Minibinder design review: an ArnR1-like winged helix-turn-helix protein

The target was an ArnR1-like winged helix-turn-helix domain-containing protein from Nitrososphaerota.

Target sequence: MKYRDRNEIIAQILESANGNRVRLTKIMYDVYLSHTLTKEYVRLLIEKGLIEYLDGERTFKTTVKGMNFLRIHDRVQGLIVGTPTWPRAQEKGSFL

Starting binder, the first reference: SDELEFSEEDWAFARSVAENEEYNPEYFGDNQILAFVSESGELISEDALREMMDLLRENPGYKRVIILQRIGDREYLYLVTKDGYGTRELPQ

Predicted starting complex, target first:
């Protein structure tokens, strides 16, 4: 099993919740994390303003700040030769 | 040259962040620091490091890129800021 650094895990969570509101279980399955770890990451991301919790619906959505993190993270990753490209849900093509 | 001399404290901090040995919300997921682990067989080029400098200049909410690279049994640590970069082979 390949090891993911924490910023790659964060990027995968933000991609999972990008564009559409999602429940925690979708994030868990998209990123292959335990419930406990998923909650810990999402709490941090809310605190940092990268994801928002939509009260009353118990759903999450990546913010504009979170989308900017994704863009910058992907640019740096593309400059690093030999870094594994982790599978990600894309906003359109990955949800078919 | 865009190489900078970073302090031993800077390098120790960079290693700690890159290795993810402690959960630290101030650094993890922070807009200021981007950390990566690479298992590339090639050292990161100076041109790539300069492009990372440019990216940080264009995005002032991000202050540092930190990269831990493993090549065989050797490890290299990269630290990039808007003002320059540094590369260090970690001791065995």
């Amino acid at each position: 099993m390949k090891y993911r650094d924490r910023n790659e895990i964060i990027a995968q969570i933000l991609e999972s919740a990008n564009g559409n509101r999602v429940r925690l279980t979708k994030i868990m399955y998209d990123v292959y994390l335990s419930h406990t770890l998923t909650k810990e990451y999402v709490r941090l991301l809310i605190e940092k303003g990268l994801i928002e919790y939509l009260d009353g619906e118990r759903t999450f959505k990546t913010t504009v700040k979170g989308m900017n993190f994704l863009r910058i993270h992907d640019r740096v990753q593309g400059l690093i030769v030999g870094t594994p490209t982790w599978p990600r849900a894309q906003e359109k093509g990955s949800f078919l | 040259s865009d190489e900078l001399e970073f302090s031993e404290e800077d390098w120790a901090f960079a290693r700690s962040v890159a290795e993810n040995e402690e959960y630290n919300p101030e650094y993890f997921g922070d807009n200021q620091i981007l950390a990566f682990v690479s298992e590339s067989g090639e050292l990161i080029s100076e041109d790539a490091l300069r492009e990372m400098m440019d990216l940080l200049r264009e995005n002032p909410g991000y202050k540092r890129v930190i990269i831990l690279q493993r090549i065989g049994d050797r490890e290299y640590l990269y630290l990039v800021t808007k003002d320059g970069y540094g590369t260090r082979e970690l001791p065995q």

Every structure and effect reported here came from a model's prediction of the interface, and none was measured.

Variant 1. N20W+F28Y+N31Y left computed binding about level. In the binder's first helix, W20 reached target Y3 and made a backbone hydrogen bond to R6, while Y31 in the first strand gained target K48 and L50. Loop residue 28, however, traded hydrophobic packing on target I10 and L44 for contact with N7. Gains and losses may have cancelled, and the reference stayed.

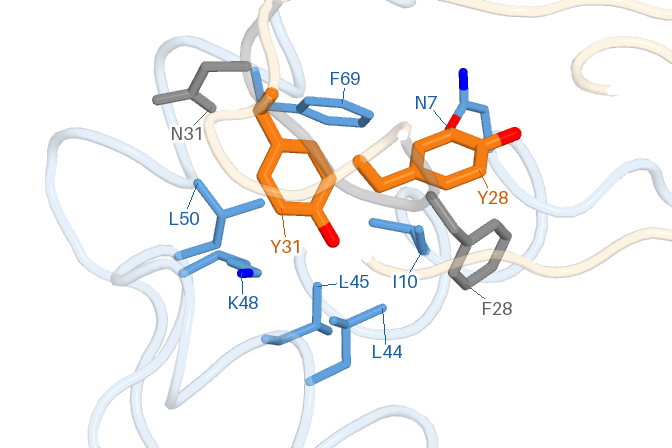
F28Y and N31Y near target N7, I10, L44, K48 and L50, with old side chains gray, new ones orange and target residues blue. In every panel, a dashed line is a polar contact in that particular model; the text follows the consensus of the predictions, so the two can differ.

Variant 2. L34M+V37E+S40N scored alongside the reference and was not kept. In the first strand, M34 extended its packing from target F69 to N7, I72 and H73, and E37 retained the backbone hydrogen bond to target D5. Loop residue N40 lost the serine's hydrogen bond to the backbone of target V81, possibly offsetting the wider packing.

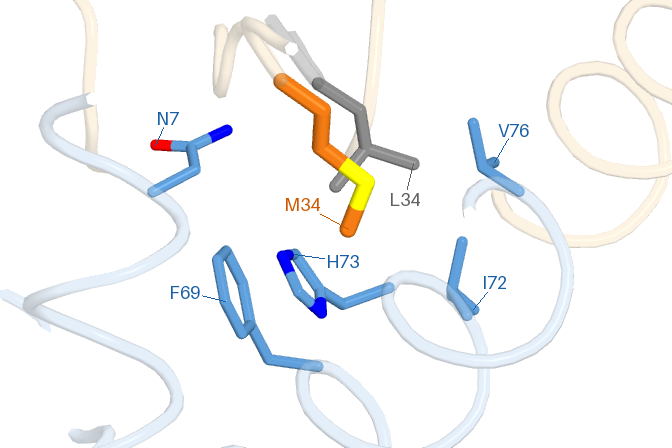
L34M beside target N7, F69, I72, H73 and V76.

Variant 3. E22L made no appreciable difference to predicted binding. Neither glutamate nor leucine at this loop position held a steady contact with the target, so removing the charge probably mattered little. The mutation was set aside.

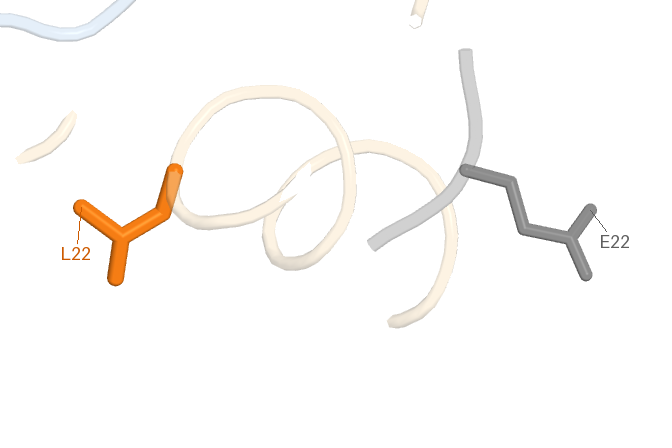
E22L, with the old binder laid onto the new pose and no target residue close enough to draw.

Variant 4. L34W+E42Q+Y62R was predicted to diminish binding sharply and was dropped. Strand residue W34 covered target F69, I72 and H73, and loop residue Q42 lost only a marginal contact. In another loop, Y62 had rested on target F69 and I72, whereas R62 merely grazed F69. Replacing a ring with a charge at this hydrophobic patch was a plausible cause, though it was not tested alone.

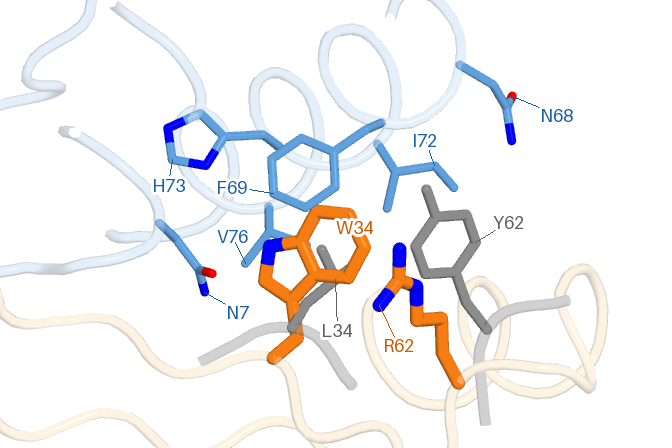
L34W and Y62R near target N7, F69, I72 and H73.

Variant 5. With M52N, computed binding went down steeply, and the reference stood. From the binder's second helix, methionine had packed against target V76 and L79; with asparagine, the complex could not be placed with confidence. A short polar amide was probably a poor substitute for a long nonpolar chain between those aliphatic residues.

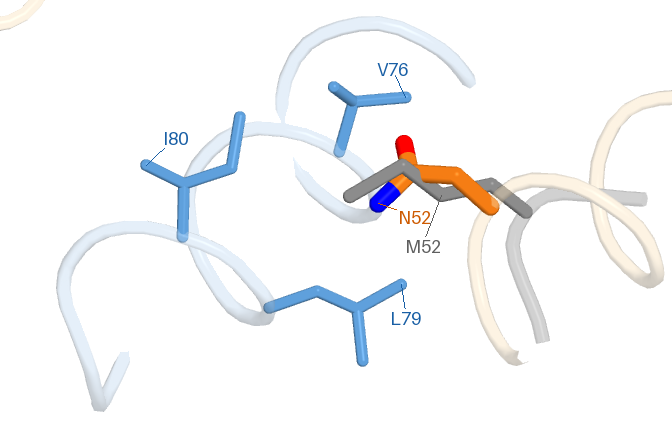
M52N near target V76, L79 and I80.

Variant 6. G29Y+I33M+A48L scored below the reference and was discarded. Y29, in a loop, found no stable partner, and strand residue M33 only brushed target N7, as isoleucine had. L48 in the second helix gained packing on target L79, but binder Y23 lost target R6. These small contact changes did not clearly explain the decline.

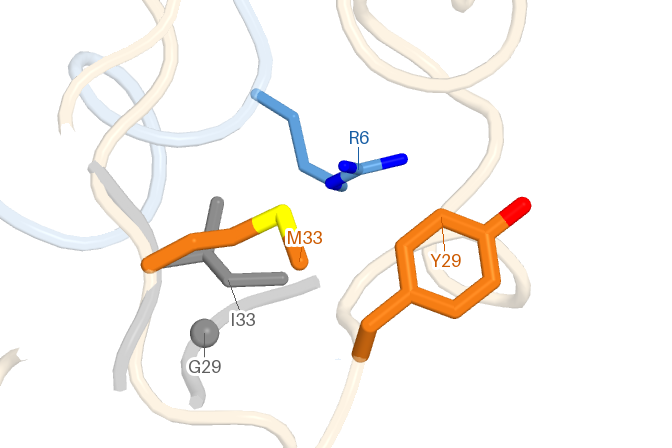
G29Y and I33M with target R6, the old binder laid onto the new pose.

Variant 7. L55Y was predicted to diminish binding and was not adopted. Leucine in the second helix had packed on target R75; tyrosine kept that contact and added a hydrogen bond to it. The contacts did not account for the loss, although a rigid ring may have fitted less comfortably against the target helix.

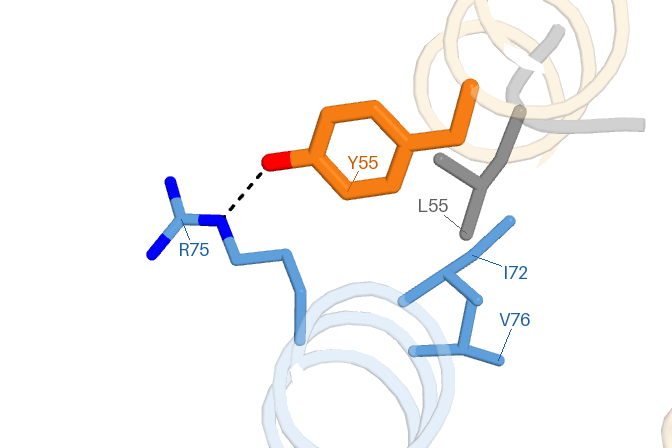
L55Y beside target I72, R75 and V76.

Variant 8. F28H+E42L+M52A scored far below the reference, which was retained. In the loops, H28 left target I10 and L44 for K48, and L42 gained target V81. Helix residue A52 lost target V76 and hardly reached L79. Together with M52N, this suggested that position 52 needed nonpolar bulk, although the other mutations could have contributed.

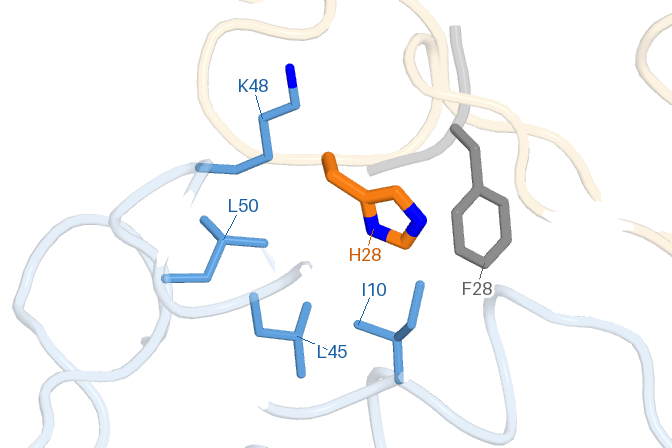
F28H near target I10, L45, K48 and L50, with the old binder laid onto the new pose.

Variant 9. E22L+A35R+F36Y was predicted to boost binding and became the reference. In the first strand, R35 kept its backbone hydrogen bond to target N7 and added a salt bridge with D5. Y36 stayed on target H73, V76 and I80, giving up packing on Q77 but hydrogen bonding to H73. L22 still had no steady contact and had been neutral alone, so the gain probably came from one or both strand mutations.

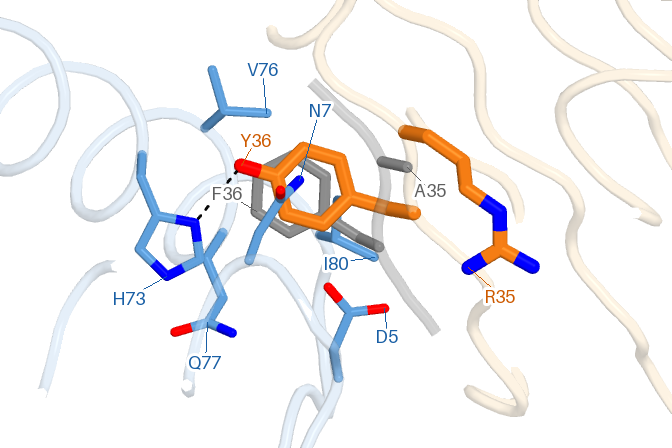
A35R and F36Y among target D5, N7, H73, V76, Q77 and I80.

Variant 10. Computed binding went down with F28M+S40P+L55Y, and none was kept. Loop residue M28 preserved packing on target I10, L44 and K48, and helix residue Y55 remained on target R75. P40, a loop proline with no hydrogen bond donor, lost the bond to target V81. The pose shifted, and binder Y36 lost its bond to target H73. L55Y had already been unfavorable alone, so the proline's share was uncertain.

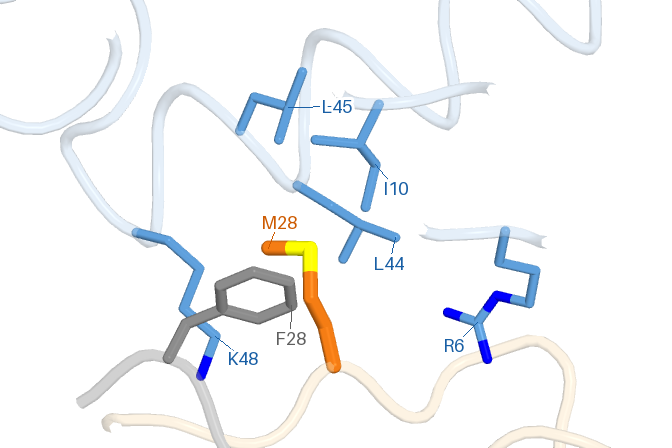
F28M near target I10, L44 and K48, with the old binder laid onto the new pose.

Variant 11. E51Q scored about even with the reference and was not carried forward. This second-helix residue lost its salt bridge with target R75 but still packed on L79, while binder L34 and L55 gained target I72. The charge pair appeared dispensable, as exposed salt bridges often are.

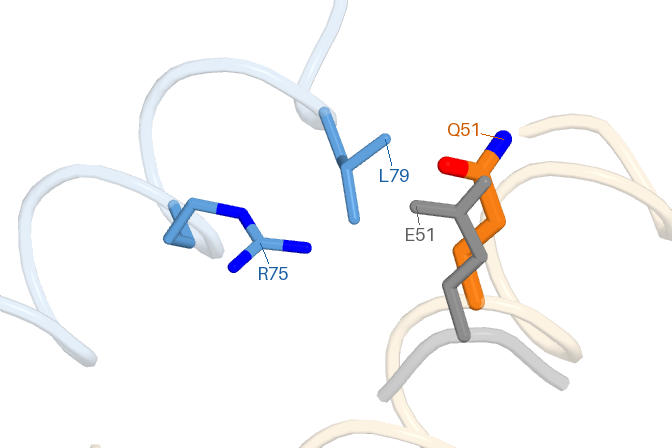
E51Q beside target R75 and L79.

Variant 12. P25N+R35E+V65P sent computed binding far down and was rejected. No reliable pose emerged. Previously, loop residue P25 had contacted target L44 and K48, strand residue R35 had paired with target D5, and V65 had lain at the interface's edge. E35 might have repelled target D5, and proline might have disrupted the binder's second strand, but the effects could not be separated.

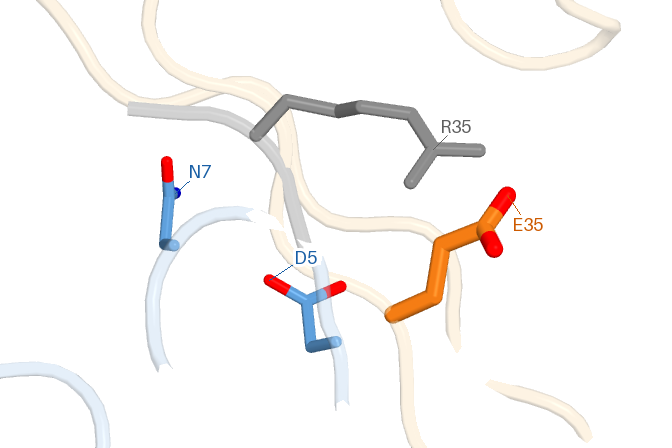
R35E near target D5 and N7, with the variant laid onto the earlier design's pose.

Variant 13. F28D had little effect on predicted binding, so the reference remained. The loop phenylalanine had packed on target I10, L44 and K48, while aspartate only skimmed K48. Losing so much hydrophobic contact at no evident cost suggested that this ring was not essential in this pose.

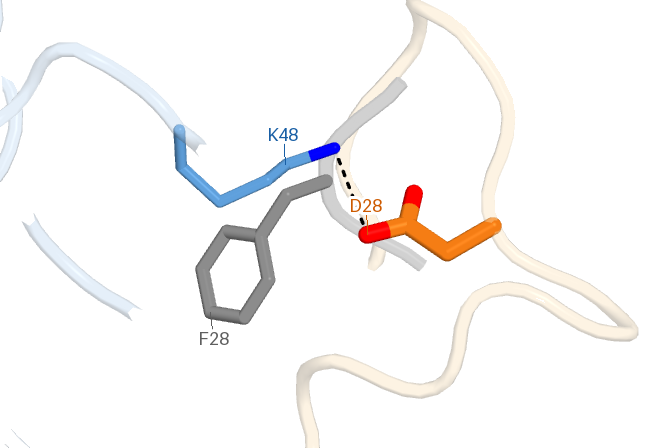
F28D near target K48, with the old binder laid onto the new pose.

Variant 14. With P25V, computed binding held steady, and the mutation was not retained. Valine, another compact nonpolar residue, kept this loop's packing on target L44. The backbone hydrogen bond to target K48 disappeared, but binder D30 formed a salt bridge with that lysine, perhaps compensating.

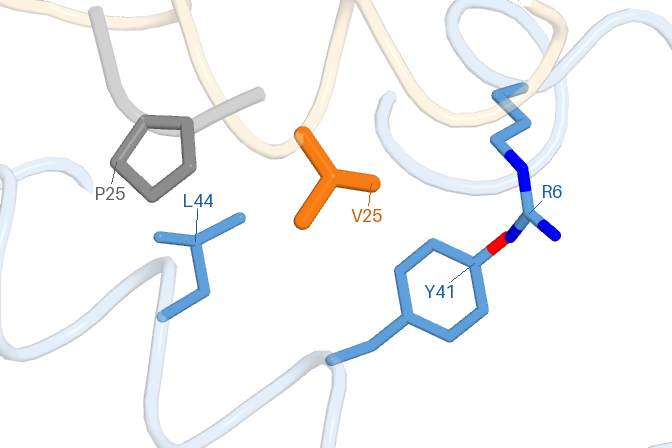
P25V near target R6, Y41 and L44, with the old binder laid onto the new pose.

Variant 15. Q32L+L34R+L55Y scored well below the reference and was dropped. The pose shifted, bringing first-strand residue L32, previously without a steady contact, onto target F69, I72, H73 and V76. R34 left target F69 for a salt bridge with D5 and a hydrogen bond to Q77, and helix residue Y55 added target L79. Binder R35 and Y36 lost their polar bonds. Those losses, arginine beside hydrophobic target I80, or the already unfavorable L55Y could have been responsible.

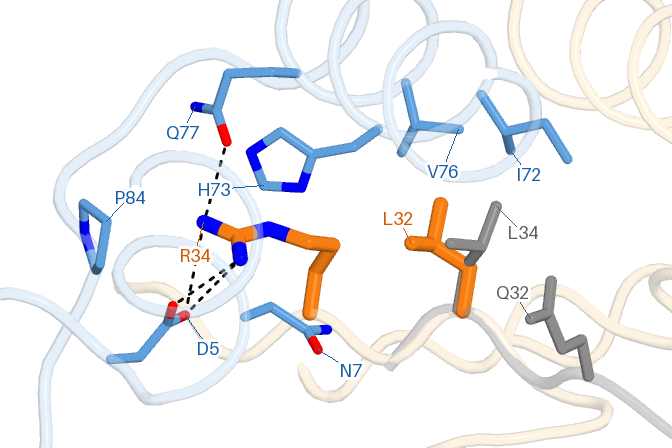
Q32L and L34R near target D5, I72, H73, V76 and Q77, with the old binder laid onto the new pose.

Variant 16. Computed binding went up with E21Q+G29E+Q32Y, which became the reference. The pose shifted, and strand residue Y32, unlike the glutamine, packed on target F69, I72, H73 and V76 and hydrogen bonded to N7, H73 and Q77. Tyrosine seemed to suit this partly hydrophobic, partly polar site, though it was not tested alone. In the preceding loop, E29 gained packing on target K48 and a backbone bond to K65, while Q21 stayed peripheral. Binder L34 moved to target I80 and P84, I33 took over the backbone bond to target N7, and binder R35 lost its salt bridge.

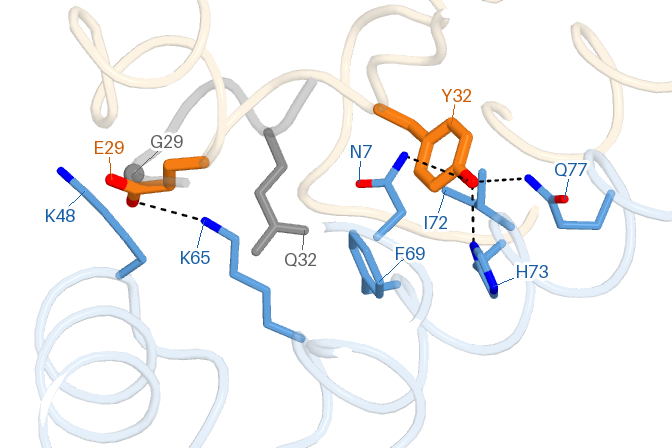
Q32Y and G29E near target N7, K48, K65, F69, I72, H73 and Q77, with the old binder laid onto the new pose.

Variant 17. F28N was predicted to diminish binding and was not kept. The loop phenylalanine had by now settled on target I10 and F69, and asparagine made no lasting contact. The pose moved, costing binder E29 its bond to target K65 and binder L34 its packing on target I80 and P84. Since F28D had been tolerated earlier, the ring may have become important only in the newer pose.

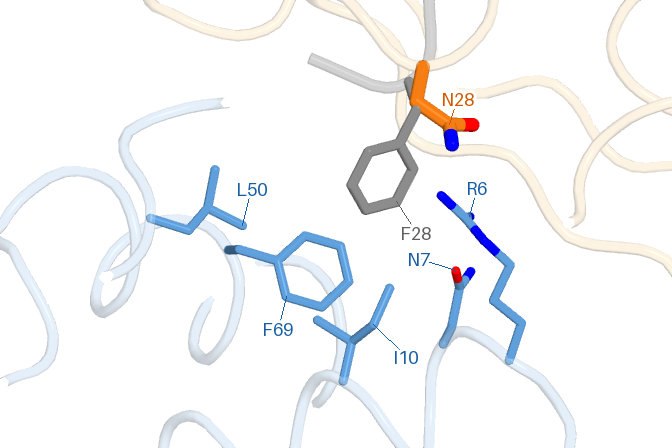
F28N near target R6, N7, I10, L50 and F69.

Variant 18. Y62W scored above the reference and was carried forward. Tryptophan in this loop kept the tyrosine's contacts with target K65, N68, F69 and I72, reached L50, and hydrogen bonded to the backbone of K65. The larger ring probably covered the patch more fully, with its indole NH available as a donor.

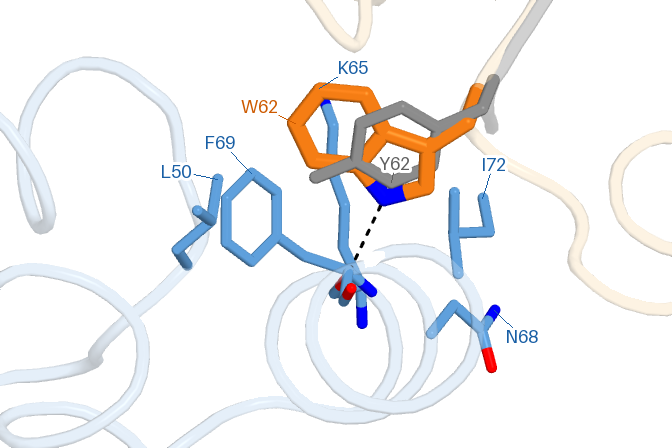
Y62W among target L50, K65, N68, F69 and I72.

The best design was variant 18, carrying E21Q+E22L+G29E+Q32Y+A35R+F36Y+Y62W. It scored far above the starting binder, with a confidently predicted interface.

Final sequence: SDELEFSEEDWAFARSVAENQLYNPEYFEDNYILRYVSESGELISEDALREMMDLLRENPGWKRVIILQRIGDREYLYLVTKDGYGTRELPQ

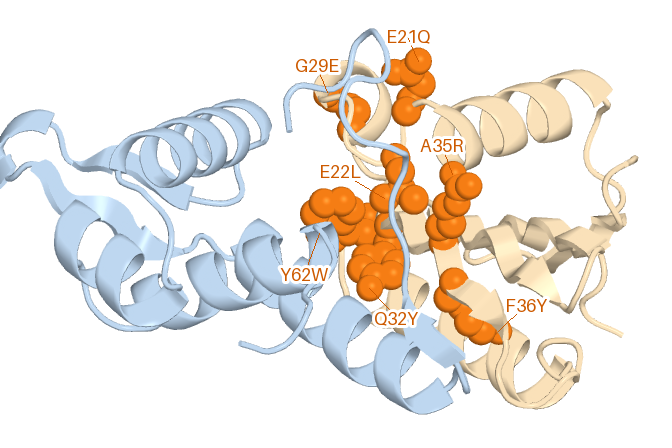
The whole final complex, with the target pale blue, the binder pale orange and side chains that differ from the start as orange spheres.

The predictions favored nonpolar coverage of the target helix running from K65 to L79. Single mutations gave the clearest evidence: tryptophan at binder position 62 against target L50, F69 and I72; methionine at 52 against target V76 and L79; leucine over tyrosine at 55 beside target R75; and, in the final pose, phenylalanine at 28 against target I10 and F69.

Combined mutations also supported tyrosine at binder position 32, packing on target F69, I72 and V76 while hydrogen bonding to H73 and Q77. Binder L34 and Y36 covered target I80, and the backbones of binder residues 35, 37 and 39 paired with target T85, T83 and V81. Binder E29 and D30 complemented target K48 and K65, but salt bridges were a weak guide: E51's proved dispensable and R35's did not survive the shift in pose.

The predictions argued against small or polar residues at binder position 52, tyrosine at 55 and, in the final pose, asparagine at 28. Arginine at 34 or 62, glutamate at 35 and proline at 40 or 65 were suspect too, but appeared only in combinations.